The target was a bacterial CoA-binding domain protein.

Target sequence: MTMNHTKRLDFKKIKTIAIVGLSDKPDRPSYKVGKYLLEKGFKIFPINPNIKEVFGLKSYPNLISINQLIDVVDIFRKSEFVEAIVDEAIKIGAKIIWMQEGVINENAATKARSAGLTVVMNMCMMKAHKKC

Starting antibody Fv, with VH and VL each numbered sequentially: VH: DVQLQESGPSLVKPSQTLSLTCSVTGDSISNILGSWIRKFPGNRLEYMGFVFNAGRKDYNPSLKSRISITRDTSKNQYYLDLNSVTTEDTATYYCANLQEGYWGQGTLVTVSA VL: DIVLTQSPATLSVTPGNSVSLSCRASQSVYDGLHWYQQKSHESPRLLIKYASESVSGIPSRFSGSGSGTDFTLSINSVETEDFGMYFCQQSDDLPHTFGGGTKLEIK

The two are predicted to dock like this:
Amino acid sequence: MTMNHTKRLDFKKIKTIAIVGLSDKPDRPSYKVGKYLLEKGFKIFPINPNIKEVFGLKSYPNLISINQLIDVVDIFRKSEFVEAIVDEAIKIGAKIIWMQEGVINENAATKARSAGLTVVMNMCMMKAHKKC
Amino acid sequence: DVQLQESGPSLVKPSQTLSLTCSVTGDSISNILGSWIRKFPGNRLEYMGFVFNAGRKDYNPSLKSRISITRDTSKNQYYLDLNSVTTEDTATYYCANLQEGYWGQGTLVTVSA
Amino acid sequence: DIVLTQSPATLSVTPGNSVSLSCRASQSVYDGLHWYQQKSHESPRLLIKYASESVSGIPSRFSGSGSGTDFTLSINSVETEDFGMYFCQQSDDLPHTFGGGTKLEIK
């Protein structure tokens, strides 16, 4: 990810973010990032089969249950789960795969790029947004 | 800017198939989720369904046995087929992207003998 | 299907006054409730999305509130161009459903 003018334009094109592995526990990174993004005006779709809601928003069991288009799939799951998440993201027509800090899967990244998606890997979306 | 435009016949006879086209400009239908909605006399709106990438589709159960929605990405168009119509299917038909609020201007279809 | 009940069916108002339109869902739709305006011979126009989010190009006199089952569209200082039909729509579950509408008319 570059630190120049193109970063500002990338975030301006983002309206909807599905956060895979969004926790309802306030001390978790996914909660903190999700809350930050919500407060900055992004529409958040929590993806966590183990909770009913977070931030007053419906939590979805998976990406394919969302009935709207998603710009960014933001992934807080272990790297070995990313490829399956990318499969779902392609099916729903997502534009960007964003793997959070410590989430690295080169096979999933190759699959996403081959399907035309943009990939950001091993990066905190909150930290990237703040640098804009 | 994204624009949607409905086209097709304005008069259909009972028992026939109502067929409409939605033409989209300003973006690819691979990036836009287009739905069909109809408005009956008396201002009642009914969501009919959508079709999208990778075989994703949804039809309102009220229409499931009669409705087919297809698309052609090379022409950037959606198609609505509603089989076995009756006078109760007289309505203004819209294609729309509900997520962003883009609607076509609508086309009135009258079902009459 | 999720039923959306709008009230009142008709609302008469003098321009310059403020009004509130109600939409009640038969089950929780969380924040998945949207408001449309439709004037005679026009397509529906999205006013508010996700209960309270503003839409670009919509006058600030329109605002939305509520969550779960009870939602309100507020119009501060109604203008003559605001008269027409208002619909709520839910996107929480398929099939999407619309309310029966509220007609806003001049008193």

Every structure and every effect on binding described here was computed, and none was measured.

The first step, VL L94→Q in CDR-L3, made the modelled interaction much weaker. The leucine had rested against target loop residue N67, and the glutamine kept that contact while adding a hydrogen bond to it. Nearby, VL S91 lost its backbone hydrogen bond to N67, while VH F50 reached N67 and VH R56 bonded to the backbone of target I64. These mixed changes did not clearly explain the drop, although the site may prefer a nonpolar side chain. The starting design remained the parent sequence.

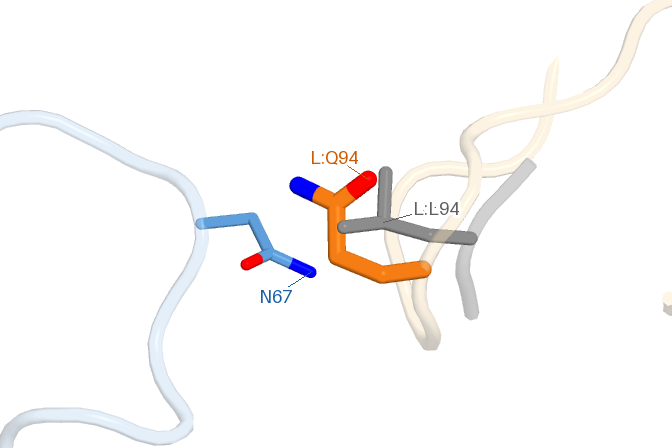
VL L94→Q beside target N67, with the old side chain in gray, the new one in orange and target residues in blue. In every panel, a dashed line is a polar contact in that particular model; the text counts only contacts that most of the models share.

VH Q99→D in CDR-H3 and VL Y30→F in CDR-L1 were tested together, and predicted binding was sharply reduced. The shorter aspartate still touched target Q68 and bonded to the backbone of target L69, but no longer packed against L69. The phenylalanine met target E53 and K58 as the tyrosine had. Poorer coverage of L69 was a plausible cause, though neither swap was isolated, and both were discarded.

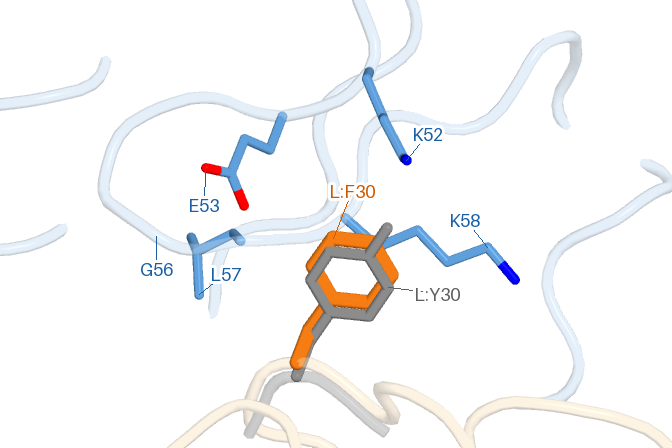
VL Y30→F with target K52, E53, G56, L57 and K58.

Pairing VH L33→Q in CDR-H1 with VL Y50→H in CDR-L2 was strongly disfavored by the calculation. In the parent sequence, the leucine made a hydrophobic contact with target L69, and the tyrosine lay against target K43 and hydrogen-bonded to target Q68. The variant could not be placed reliably on the target. A polar amide beside L69, a smaller ring beside K43, or both may have been responsible. Neither swap was kept.

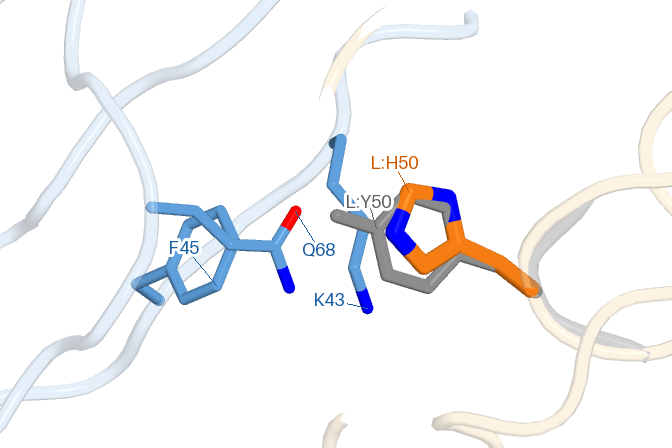
VL Y50→H overlaid on the parent's pose, with target K43, F45 and Q68.

With VL D92→S in CDR-L3, predicted binding was improved. The aspartate had held target K58 through both a backbone hydrogen bond and a salt bridge. Serine preserved the backbone bond, and the neighboring VL D93 took over the salt bridge. One acidic residue thus appeared sufficient for this lysine, and removing the other may have eased repulsion between adjacent carboxylates. The variant became the parent sequence.

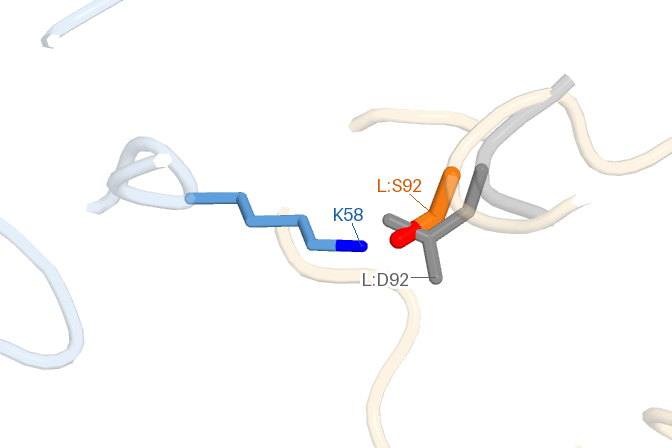
VL D92→S beside target K58.

The next variant, VH R56→V in CDR-H2, was predicted to bind worse. Arginine had donated a hydrogen bond to the backbone of target I66 while lying along I92 in a target helix. Valine, which is short and has no side-chain donor, lost both interactions and contacted target K91 instead. The position seemed to need arginine's reach and polar tip, and the swap was dropped.

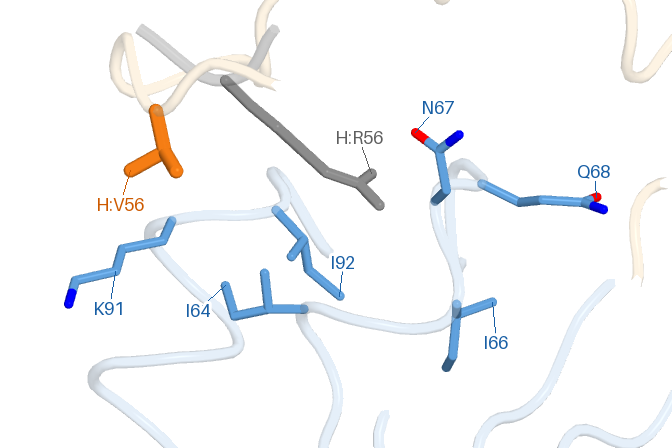
VH R56→V with target I64, I66, N67, Q68, K91 and I92.

The modelled interaction became stronger with VL Y50→W in CDR-L2. In the current parent sequence, the tyrosine's only steady contact was with target K43. Tryptophan extended across K43 and F45, both on a target strand, and also reached Q68. Its larger ring system probably buried more of this surface, which offered an aromatic ring and the aliphatic stem of a lysine. The swap was carried forward.

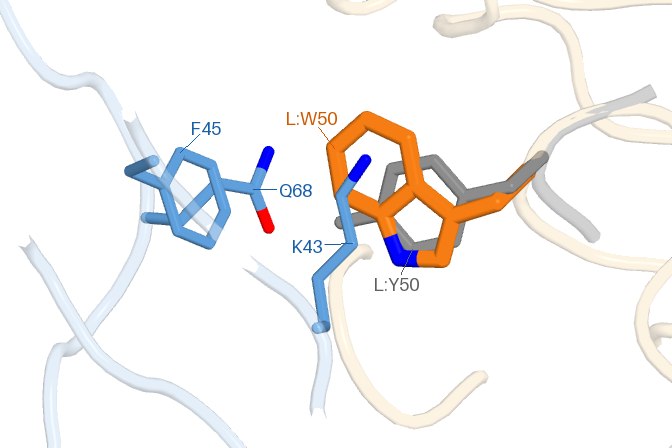
VL Y50→W with target K43, F45 and Q68.

VL Y30→R in CDR-L1 caused a large reduction in predicted binding. The tyrosine had covered target loop residues E53, L57 and K58, whereas the arginine variant yielded no dependable binding geometry. Although arginine could in principle have paired with E53, it removed a flat packing surface and introduced positive charge near K58, either of which might have been costly. Tyrosine was retained.

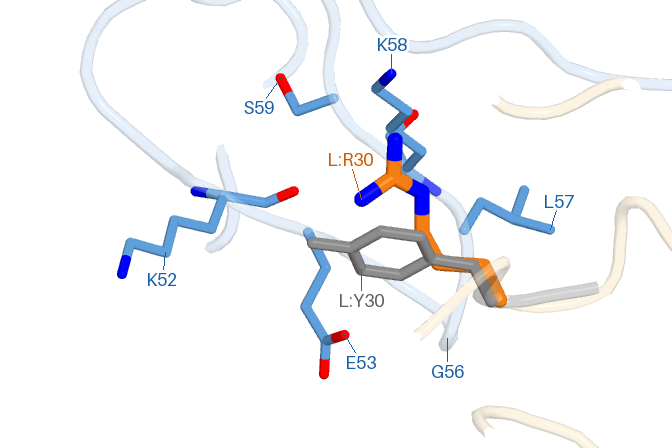
VL Y30→R overlaid on the parent's pose, with target K52, E53, G56, L57, K58 and S59.

Combining VH N53→D in CDR-H2 with VL Y30→W left predicted binding essentially unchanged. The aspartate, like the asparagine, only grazed target K91 and formed no salt bridge. Tryptophan maintained the tyrosine's contacts, added target K52 and hydrogen-bonded to target E53, while VH L33 gained contact with target Q68. A larger aromatic residue therefore seemed tolerable at VL position 30, although opposing effects of the two swaps could not be excluded. The parent sequence was kept.

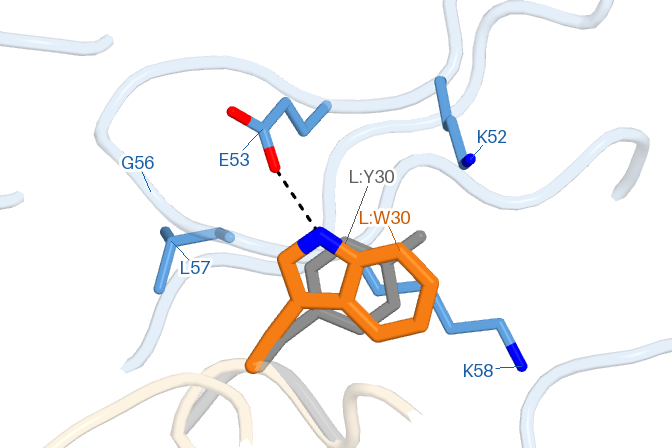
VL Y30→W with target K52, E53, G56, L57 and K58.

The calculation was largely indifferent to VL L94→I in CDR-L3. Isoleucine made only marginal contact with target N67, against which leucine had packed. In possible compensation, VL H96 formed a hydrogen bond to N67, VH R56 bonded to the backbone of target I92, and VH L33 reached target Q68. Considered alongside the glutamine variant, this suggested that nonpolar character mattered more here than exact shape. Leucine stayed in place.

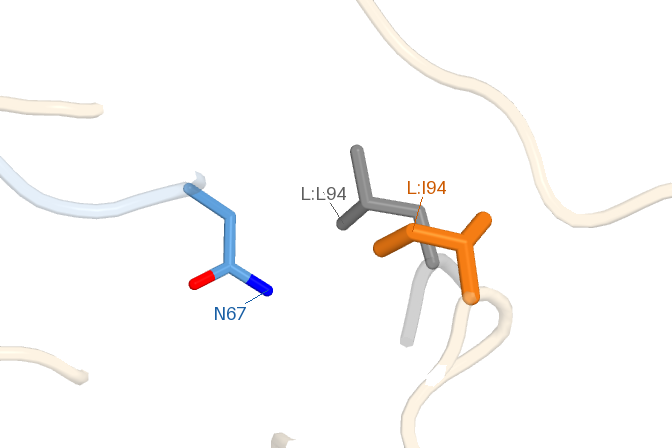
VL L94→I beside target N67.

After VL D31→I in CDR-L1, the Fv was predicted to bind much worse. The aspartate had formed a salt bridge with target K43 and touched target L57. No trustworthy arrangement of the complex emerged with isoleucine. A hydrophobic residue might have suited L57, but it could not balance the lysine's charge, so the salt bridge was probably the more important interaction. The swap was not adopted.

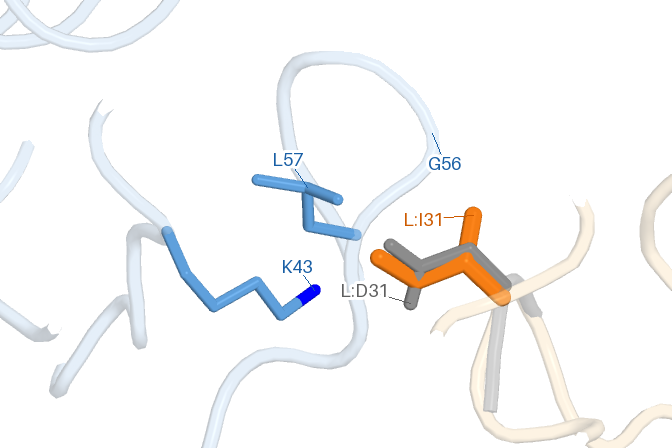
VL D31→I overlaid on the parent's pose, with target K43, G56 and L57.

A step joining VH R56→V with VL W50→N gave a far weaker modelled interaction. It removed the arginine that engaged target I66 and I92, together with the tryptophan spanning target K43, F45 and Q68, and the position of the Fv became uncertain. The valine swap had already been unfavorable alone. The larger drop here suggested an added cost from replacing the broad ring with a small amide, although the parent sequences differed. Both swaps were set aside.

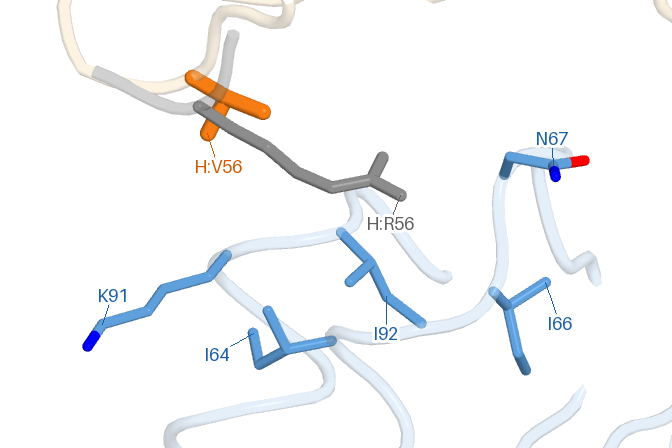
VH R56→V overlaid on the parent's pose, with target I64, I66, N67, K91 and I92.

VH G55→V in CDR-H2 together with VL G32→E in CDR-L1 was favored by the calculation. Neither glycine had contacted the target consistently. The glutamate now hydrogen-bonded to target Y60, while the valine only brushed target K91. VH N53 and VH R56 gained hydrogen bonds to the backbones of target K91 and Q68, respectively, and VH L33 met Q68. VL S91 lost its bond to target N67, which was evidently not essential. The gain could have come from the new Y60 contact, a repositioned CDR-H2, or both. The two swaps entered the parent sequence.

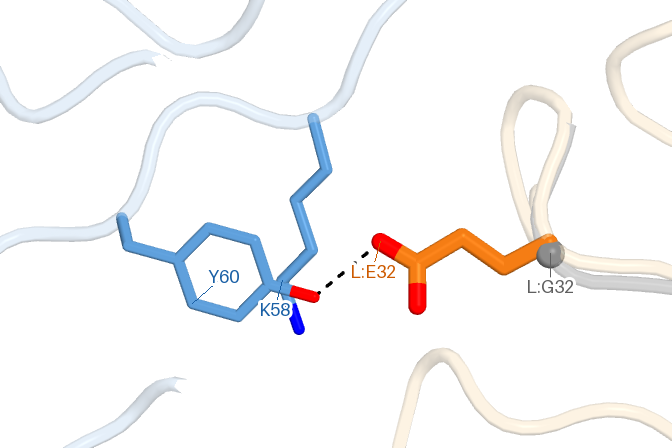
VL G32→E with target K58 and Y60.

VH F52→Y in CDR-H2 made no appreciable difference to predicted binding. Both rings sat against target L69 and G93, and the added hydroxyl found no hydrogen-bonding partner on the target. The shared ring presumably supplied the useful contact, and phenylalanine was retained.

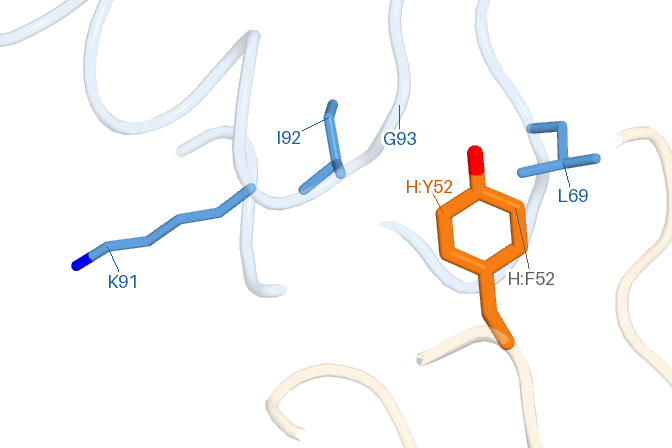
VH F52→Y with target L69, K91, I92 and G93.

Introducing VL Y30→D and VL E32→D, both in CDR-L1, greatly reduced predicted binding. VL D30 touched target L57 and bonded to the backbone of target K58, but gave up the tyrosine's packing against E53 and K58. The shorter VL D32 lost target Y60 and paired with target K43 instead. VL W50 shifted from target F45 toward K15 and T16, the salt bridge between VH E100 and K15 disappeared, and VL D31 left L57. Three consecutive aspartates may have distorted the fit, but the individual swaps could not be separated. Neither was carried forward.

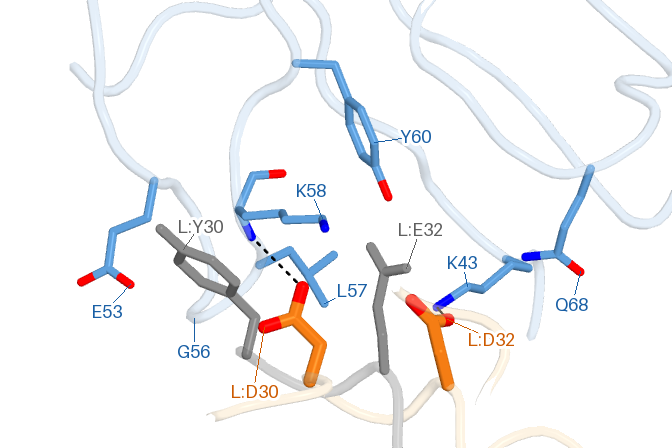
VL Y30→D and VL E32→D with target K43, E53, G56, L57, K58, Y60 and Q68.

VL S92→F in CDR-L3 weakened the modelled interaction. The phenylalanine leaned against target K58, its backbone hydrogen bond moved from K58 to target N67, and VL D93 lost its salt bridge to K58. The bulky ring probably disturbed the polar contacts that the small serine had accommodated, so serine was kept.

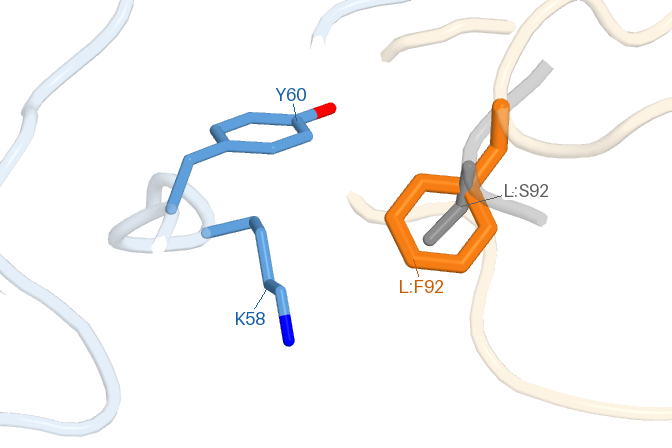
VL S92→F with target K58 and Y60.

The best design overall carried VH G55→V, VL G32→E, VL Y50→W and VL D92→S. It was predicted to bind far better than the starting Fv, with a confidently modelled interface.

Final sequence: VH: DVQLQESGPSLVKPSQTLSLTCSVTGDSISNILGSWIRKFPGNRLEYMGFVFNAVRKDYNPSLKSRISITRDTSKNQYYLDLNSVTTEDTATYYCANLQEGYWGQGTLVTVSA VL: DIVLTQSPATLSVTPGNSVSLSCRASQSVYDELHWYQQKSHESPRLLIKWASESVSGIPSRFSGSGSGTDFTLSINSVETEDFGMYFCQQSSDLPHTFGGGTKLEIK

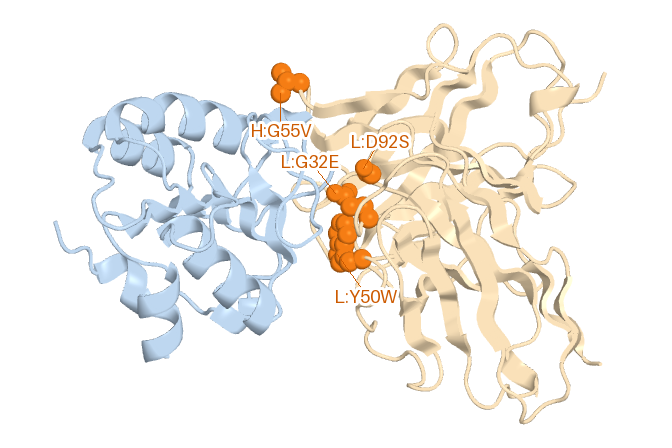
The final complex, with the target in pale blue, the Fv in pale orange and side chains differing from the start as orange spheres.

Overall, the predictions favored a binder that met the target's lysines with well-placed acidic residues and covered the adjoining surface with large rings. VL D31 paired with target K43, VL D93 with K58 and VH E100 with K15. Tryptophan was preferred at VL 50, over target K43, F45 and Q68. Tyrosine, or apparently tryptophan, suited VL 30 over target E53, L57 and K58. Around target Q68 and L69, the preferred design used VH L33, VH Q99 and phenylalanine at VH 52, where tyrosine served equally well. VH 56 called for arginine to reach the backbone of target I66, Q68 and I92, VL 92 for a small neutral residue, and VL 94 for an aliphatic one. VL E32, bonded to target Y60, and VH V55 were supported only as a pair.

The calculations argued against arginine at VL 30, isoleucine at VL 31, phenylalanine at VL 92, glutamine at VL 94 and valine at VH 56. On evidence from paired swaps alone, they also discouraged smaller polar residues at VL 50, a run of aspartates in CDR-L1, glutamine at VH 33, and VH D99 combined with VL F30.